# Mutations in a minibinder against a PTS EIIB domain

An arginine on one strand of the target met both a serine and an aspartate of the starting binder, forming a charged spot in a site that also offered hydrophobic side chains and exposed backbone. The target was a PTS EIIB type-1 domain-containing protein from Enterobacteriaceae, possibly represented by a single domain, and the binder was a 94-residue minibinder. All structures and binding effects described here were predicted by computation rather than measured.

Target sequence: MNELKQADIDRLIERVGGRDNIATVSHCITRLRFVLRQPANARLKEIEQLPMVKGCFTNAGPFQMVIGTEVGDYYKAQLDATGKAHTDKEQAKKPLVRT

Starting binder sequence: DWLRFRVISVKGDIPDPSTLRARLRRLSDDRYRLRVRYRGRTYDYDAELISIRNDRKVLSVIGSDGQDFVAEGDTLIIYFADDGKVKAFTLRRQ

Computed backbone of the complex, before any changes:
């Protein structure tokens, strides 16, 4: 099991093309998802070498990384480091009327 | 032909984790079936191969939103969501 390290958070940001290349961050059961402004800037082989990344791919949409059980922790750390919070599944499901 | 797996570790609070047995079968180039026996119940999952790097395969449960199994060498990791948390079994091929 990988302990969450700030250096790995920072490396992931660099390897997806930098903080300004990340438009949104979200997650699902096992995957961290980035919508990237310039998807071609993602360095997939270097991203896959990160200890928390089990695999990564881009299937006609967001850039996705399989993290596993710690995905929630990595999601929060990526929101904090990028300032690019867009709603995850909790906020995305709520009607806009409440806010 | 089924590959058979037994639990060697877990992540998360899981009752009787060592009783789980898993079997994995390739159905085609990009499709697999995972059969899990756990606490008297049998669960079948069909999965699609979505990533392969060296000997690491990521298998995505068909019909799920990103529920994945990871097979690498003789190791299989089964992830699942329970009580708002992601838990895992790590298994070794028999």
């Amino acid at each position: 099991m990988n302990e969450l390290k700030q250096a790995d958070i920072d490396r992931l940001i660099e390897r997806v093309g930098g903080r300004d290349n990340i438009a949104t961050v979200s997650h699902c059961i096992t995957r961290l998802r980035f919508v990237l402004r310039q998807p071609a800037n993602a360095r997939l082989k270097e991203i896959e070498q990160l200890p928390m990344v089990k695999g990564c791919f881009t299937n006609a949409g967001p850039f996705q990384m399989v993290i596993g059980t710690e995905v929630g922790d990595y999601y929060k750390a990526q929101l904090d480091a990028t300032g690019k919070a867009h709603t995850d599944k909790e906020q995305a499901k709520k009607p806009l009327v409440r806010t | 032909d089924w590959l058979r797996f037994r639990v060697i570790s877990v992540k998360g609070d899981i009752p009787d984790p060592s009783t789980l047995r898993a079997r994995l079968r390739r159905l085609s180039d990009d499709r697999y079936r995972l059969r899990v026996r756990y606490r008297g119940r049998t669960y079948d999952y069909d999965a699609e191969l979505i990533s392969i790097r060296n000997d690491r395969k990521v298998l995505s449960v068909i019909g799920s939103d990103g529920q994945d199994f990871v097979a690498e060498g003789d190791t299989l990791i089964i992830y699942f969501a329970d009580d708002g948390k992601v838990k895992a079994f790590t298994l070794r091929r028999q």

In the starting model, that arginine, target R31, formed a hydrogen bond with binder S60 and a salt bridge with binder D68. Each mutant was made from the best design up to that point, called the parent sequence, and all mutations were in the binder.

1. V10->T/L59->F changed positions on strands 1 and 5, neither of which had a persistent contact with the target. The mutant was expected to be a stronger binder and became the parent sequence. T10 and F59 made no lasting contact either, so the interface did not explain the gain, and neither mutation could be credited alone.

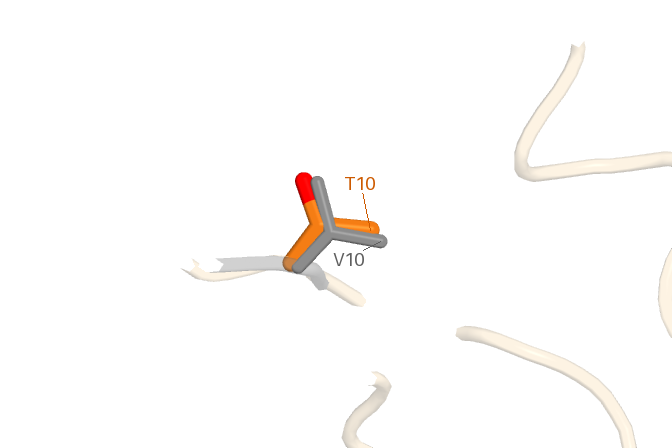
V10->T, with the old binder overlaid on the new pose, the old side chain gray and the new one orange; target residues, blue in other close-ups, are too distant to appear. Dashes in these pictures mark polar contacts in a single prediction; a bond that most other predictions lack is treated as absent in the text.

2. I50->L/S51->D altered strand 4, where I50 rested against target F57 and S51 grazed target E48, G55 and C56. The pair was predicted to impair binding and was dropped. L50 still met F57, but D51 lay near the like-charged E48, and binder V58 lost contact with target V66. Repulsion between the carboxylates was a plausible cause.

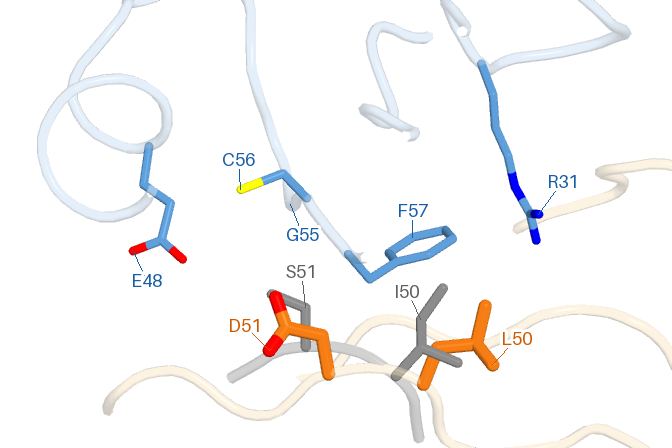
I50->L/S51->D with target R31, E48, G55, C56 and F57.

3. V58->L/F80->W enlarged two hydrophobic residues: V58 on strand 5, which touched target V66, and F80 on strand 7, which touched target P95 and T99. The calculation disfavored the mutant. L58 reached target G55 and F57 as well as V66, while W80 lay along target V97, R98 and T99 and hydrogen-bonded to the V97 backbone. These broader contacts gave no evident reason for the loss.

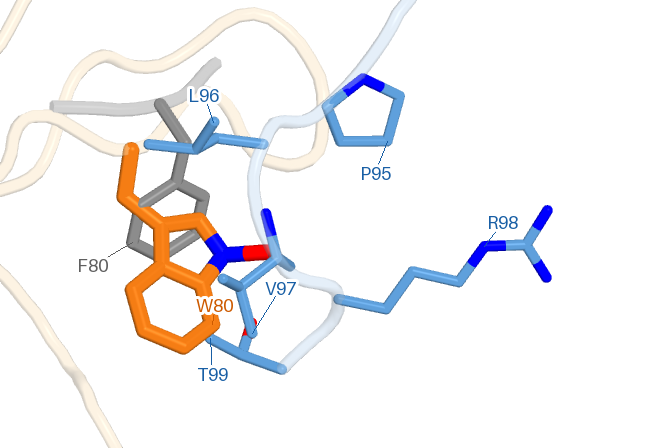
F80->W beside target residues P95 through T99.

4. K11->L/R53->H replaced a strand 1 lysine that lay against target T69 and a strand 4 arginine that touched target E48 and hydrogen-bonded to its backbone. This mutant was expected to be a weaker binder and was set aside. It could not be placed reliably on the target. Losing long, positively charged side chains may have mattered, but their separate roles were unresolved.

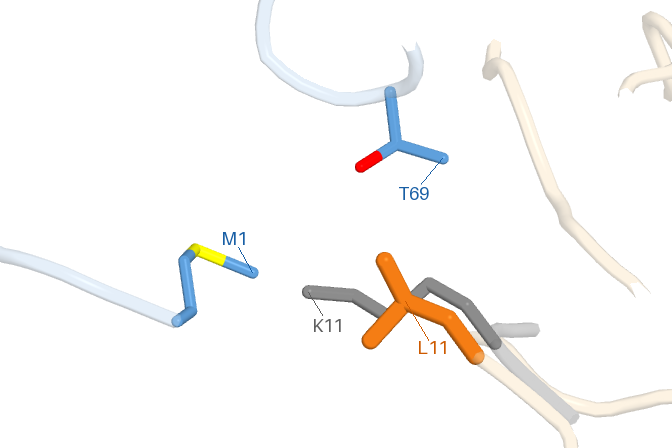
K11->L with target M1 and T69.

5. A88->L put a larger side chain on strand 8, where alanine had only brushed target T69. Predicted binding was essentially unchanged, and the parent sequence stayed. L88 packed against T69, and binder K11 gained a hydrogen bond to the same threonine. Binder R39 and Y43 bonded to the backbone of target T99 and R98, respectively, while binder R56 lost its bond to target V53. The rearrangement apparently brought no net benefit.

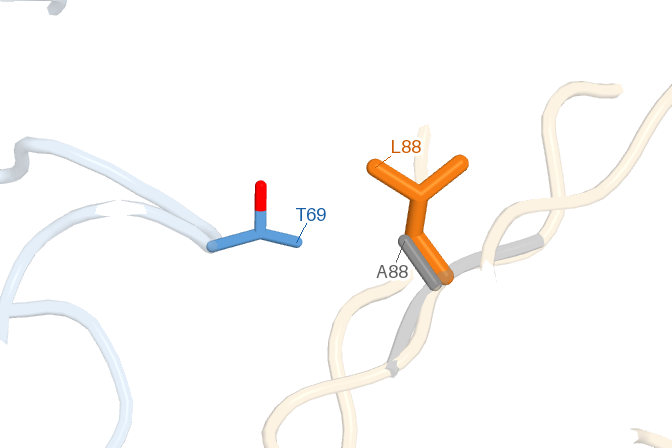
A88->L with target T69.

6. R41->V removed a charge from strand 4, at a position without sustained target contact. The calculation was indifferent to the mutation, which was not retained. V41 also stayed clear of the target, suggesting that this side chain contributed little to the interface.

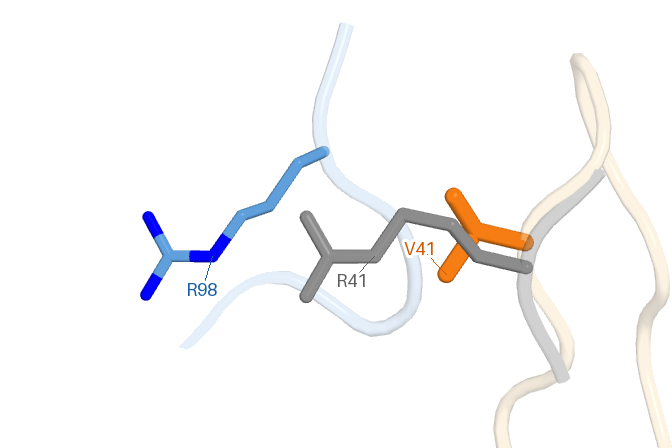
R41->V with target R98.

7. D65->E added a methylene to a loop residue that formed a salt bridge with target R33. It was predicted to improve binding greatly and entered the parent sequence. E65 paired with both target R31 and R33, presumably through its longer reach. Binder R39, Y43 and Q67 gained hydrogen bonds to the backbone of the target's C-terminal tail, at T99, R98 and L96, while binder D68 and A81 lost packing against target R31 and I29. The R39 and Y43 bonds had appeared without benefit in mutant 5, so a better fit of the loop containing E65 and Q67 seemed the likelier explanation.

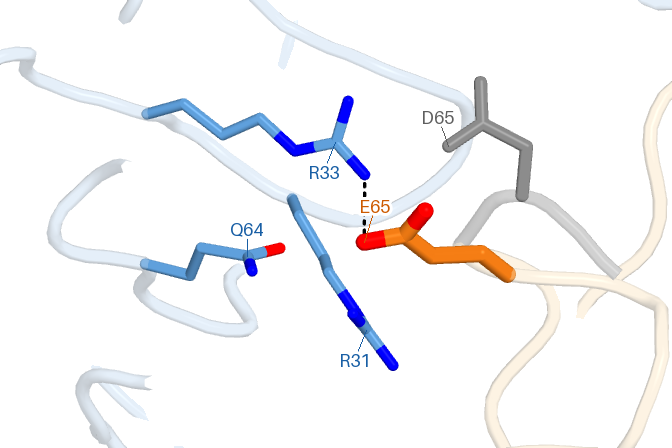
D65->E with target R31, R33 and Q64.

8. I50->V/E65->P shortened the side chain against target F57 and replaced the glutamate that paired with target R31 and R33. The mutant was expected to bind about as well as the parent sequence, which was kept. V50 maintained the F57 contact, whereas P65 only skimmed target C28, I29, R31 and R33. The salt bridges at position 65 therefore seemed replaceable. Proline may have compensated by stiffening the loop, although a contribution from V50 could not be excluded.

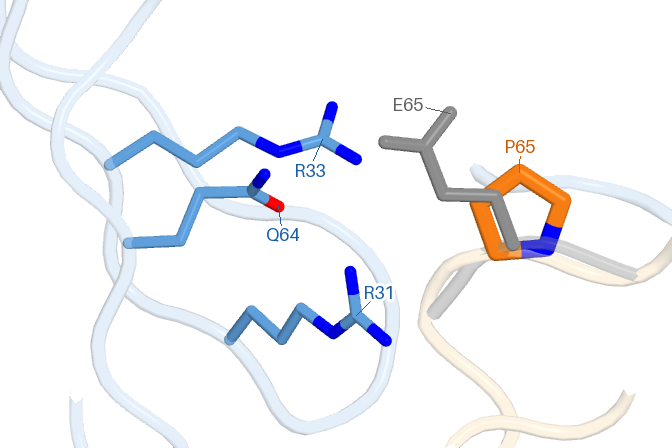
E65->P with target R31, R33 and Q64.

9. V61->L/A88->T changed a strand 5 valine in contact with target L96 and the alanine at the edge of target T69. The combination was disfavored by the calculation. L61 still met L96, T88 hydrogen-bonded to T69, and binder D68 regained packing against target R31, but binder Y79 lost its contact with T69. The new hydrogen bond may have been a poor exchange for that aromatic packing, though neither mutation was tested alone.

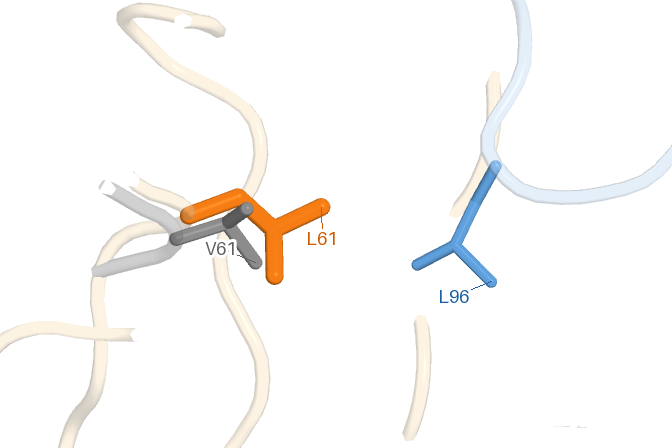
V61->L with target L96.

10. D68->F/F80->M replaced the strand 6 aspartate that hydrogen-bonded to target T30, paired with R31 and touched V66, together with the phenylalanine lying against target L96, V97 and T99. The mutations were predicted to impair binding severely, and no dependable model of the complex emerged. A phenyl ring cannot reproduce the polar interactions of a carboxylate, which made D68->F a reasonable suspect, but the loss of the ring at position 80 could also have contributed.

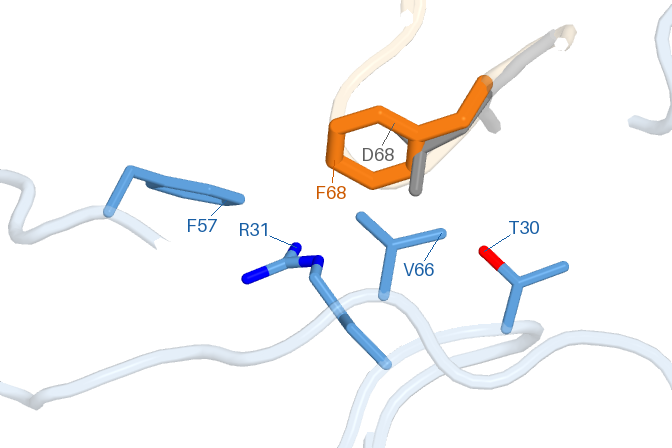
D68->F with target T30, R31, F57 and V66.

11. S9->A/Q67->N altered a strand 1 serine with no regular target partner and a loop glutamine that touched target I29 and L96 and bonded to the backbone of K94 and L96. The calculation favored this mutant, and it became the parent sequence. A9 remained outside the interface. N67 kept only the K94 bond and the L96 packing, while binder E65 gained a hydrogen bond to target Q64 and binder V61 parted from L96. The shorter amide may have let the loop settle better, though its effect was not separated from that of A9.

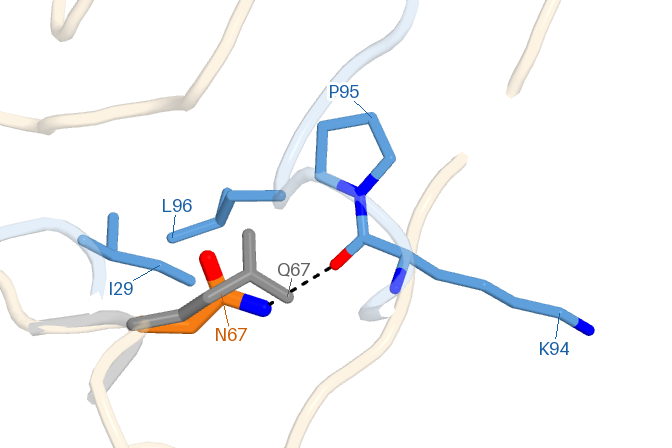
Q67->N with target I29, K94, P95 and L96.

12. R56->S/I78->S shortened a strand 5 arginine, which lay against target K54 and bonded to its backbone, and a strand 7 isoleucine, which packed against target L96. The mutant was expected to be a much weaker binder. S56 had no stable contact, and S78 scarcely reached L96. Among other shifts, binder V61 and F80 picked up L96 as N67 lost it, and the bond from binder E65 to target Q64 disappeared. Serine was probably too short to stand in at one or both positions.

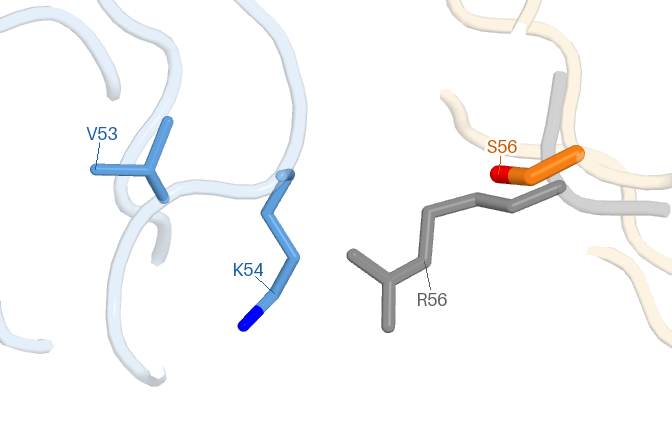
R56->S with target V53 and K54.

13. Y43->L/Y45->W exchanged two strand 4 tyrosines facing the target's tail. Y43 had touched target V97 and bonded to the R98 backbone, and Y45 had both touched target L96 and bonded to its backbone. The calculation strongly disfavored the pair. Neither replacement held a steady contact, and binder P15, V36 and Y38 also lost their packing against the tail. The tyrosines' combination of ring and hydroxyl may have helped to hold this segment in place.

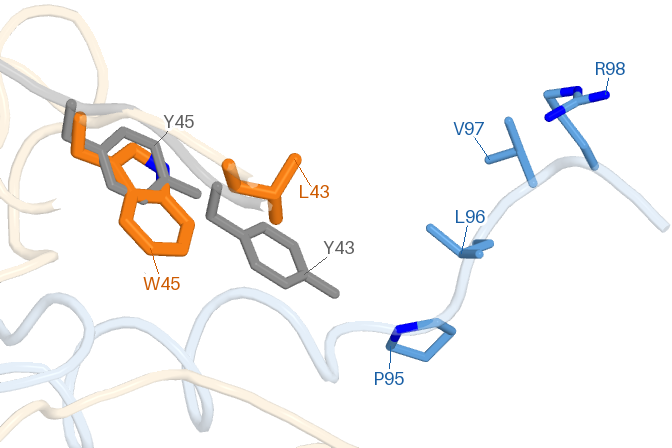
Y43->L/Y45->W with target P95, L96, V97 and R98.

14. N67->D/A88->S changed the asparagine that bonded to the target K94 backbone and touched L96, along with the alanine bordering target T69. Binding was predicted to be greatly impaired. S88 remained marginal to T69, but D67 gave up the asparagine's contacts and merely grazed target I29. Binder K11, V36 and R39 also lost contacts with target M1, V97 and T99. One likely reason was that aspartate, though similar in size, lacks the amide's hydrogen-bond donor; an effect of S88 remained possible.

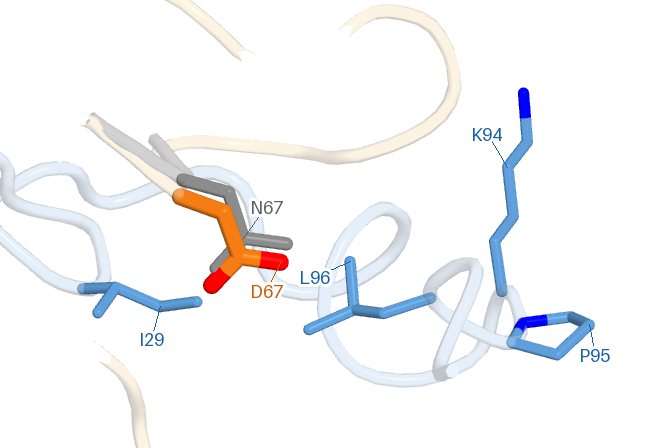
N67->D with target I29, K94, P95 and L96.

15. N67->I placed a branched hydrocarbon at the same loop position, again removing the amide that engaged target K94 and L96. The mutant was expected to be a far weaker binder, and its placement on the target was uncertain. This single mutation supported the inference that the position needed a neutral hydrogen-bonding side chain, although branching might also have strained the loop.

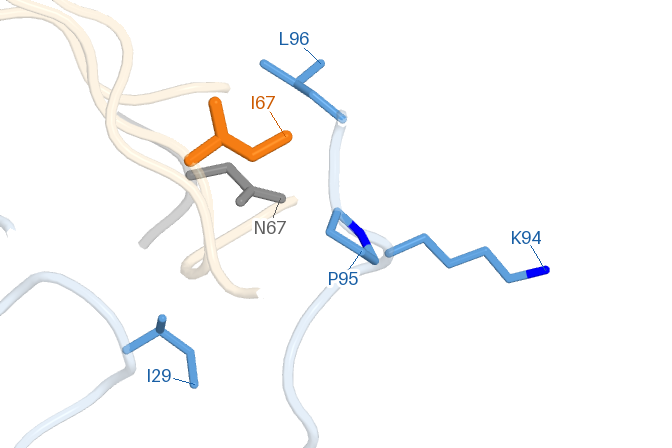
N67->I with target I29, K94, P95 and L96.

16. R53->K preserved the charge of the strand 4 residue that touched target E48 and bonded to its backbone. The calculation showed no clear preference, so arginine stayed. K53 kept the backbone bond without the packing, and the backbone of binder E65 gained a bond to target K93. Either long, basic donor seemed adequate beside this acidic residue.

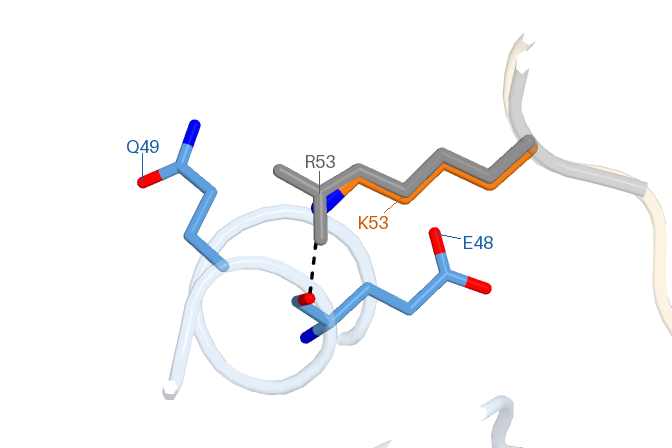
R53->K with target E48 and Q49.

17. R39->Q/R56->E neutralized a loop arginine bonded to the target T99 backbone and reversed the charge of the arginine against target K54. The mutant was heavily disfavored by the calculation and yielded no trustworthy bound structure. Glutamate cannot donate a hydrogen bond to a backbone carbonyl as arginine does, which could account for the result, though the share due to Q39 was unknown.

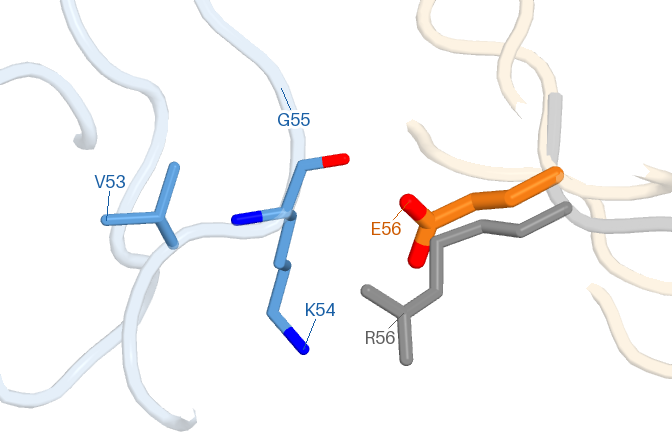
R56->E with target V53, K54 and G55.

18. R56->M substituted a long, flexible, uncharged side chain for the arginine that lay along target K54 and bonded to its backbone. This mutation alone was predicted to impair binding sharply. No reliable contacts could be assigned, but the result suggested that length and nonpolar packing were insufficient without arginine's charge or hydrogen bonding.

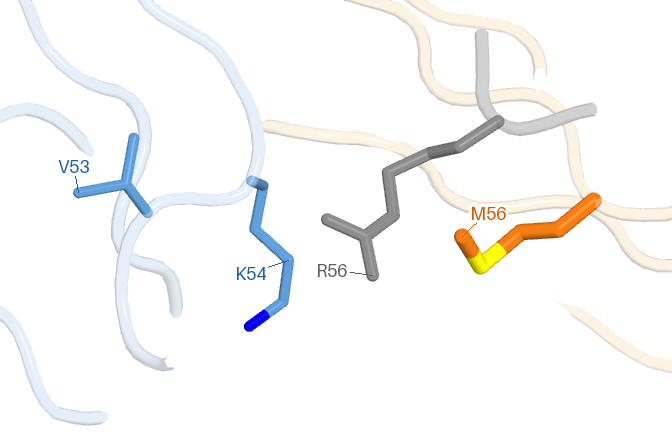
R56->M, overlaid on the pose of the parent sequence, with target V53 and K54.

19. R56->W offered target K54 a bulky aromatic ring in place of the same arginine. The mutant was expected to be a much weaker binder, and its bound arrangement was unresolved. Tryptophan carries a donor, but its rigid, neutral ring presumably could not mimic a guanidinium group on a flexible chain.

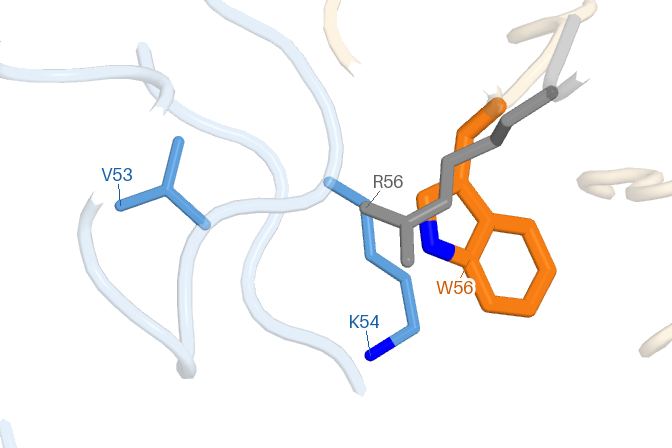
R56->W with target V53 and K54.

The best design overall was mutant 11, which carried S9->A/V10->T/L59->F/D65->E/Q67->N. It was expected to be a far stronger binder than the starting design, and its interface was modelled with confidence.

Final binder sequence: DWLRFRVIATKGDIPDPSTLRARLRRLSDDRYRLRVRYRGRTYDYDAELISIRNDRKVFSVIGSEGNDFVAEGDTLIIYFADDGKVKAFTLRRQ

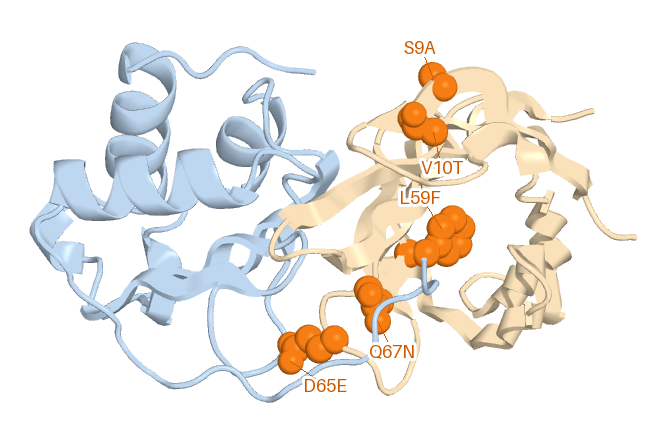
The whole final complex, with the target pale blue, the binder pale orange and the side chains that differ from the start shown as orange spheres.

Around target T30, R31 and R33, the predictions favored a polar, acidic binder surface comprising S60, the G66 backbone, D68 and E65. Glutamate was much preferred to aspartate at position 65, although proline was tolerated there alongside V50. Along the target's tail, from K94 to T99, they favored side chains able to bond to exposed backbone: a neutral amide at binder position 67 and the tyrosine pair at 43 and 45, accompanied by hydrophobic packing from I78 and F80. Elsewhere, the preferred binder had arginine at 56 against target K54, arginine or lysine at 53 against target E48, and isoleucine or valine at 50 against target F57.

The predictions weighed most clearly against replacing binder R56 or putting isoleucine at position 67. With less certainty, because the mutations came in pairs, they also argued against acidic residues at 51 and 67 and against removing D68 or the tyrosine pair. Extra contact was not enough to improve predicted binding, whether it came from larger side chains at 58 and 80 or from leucine at 88.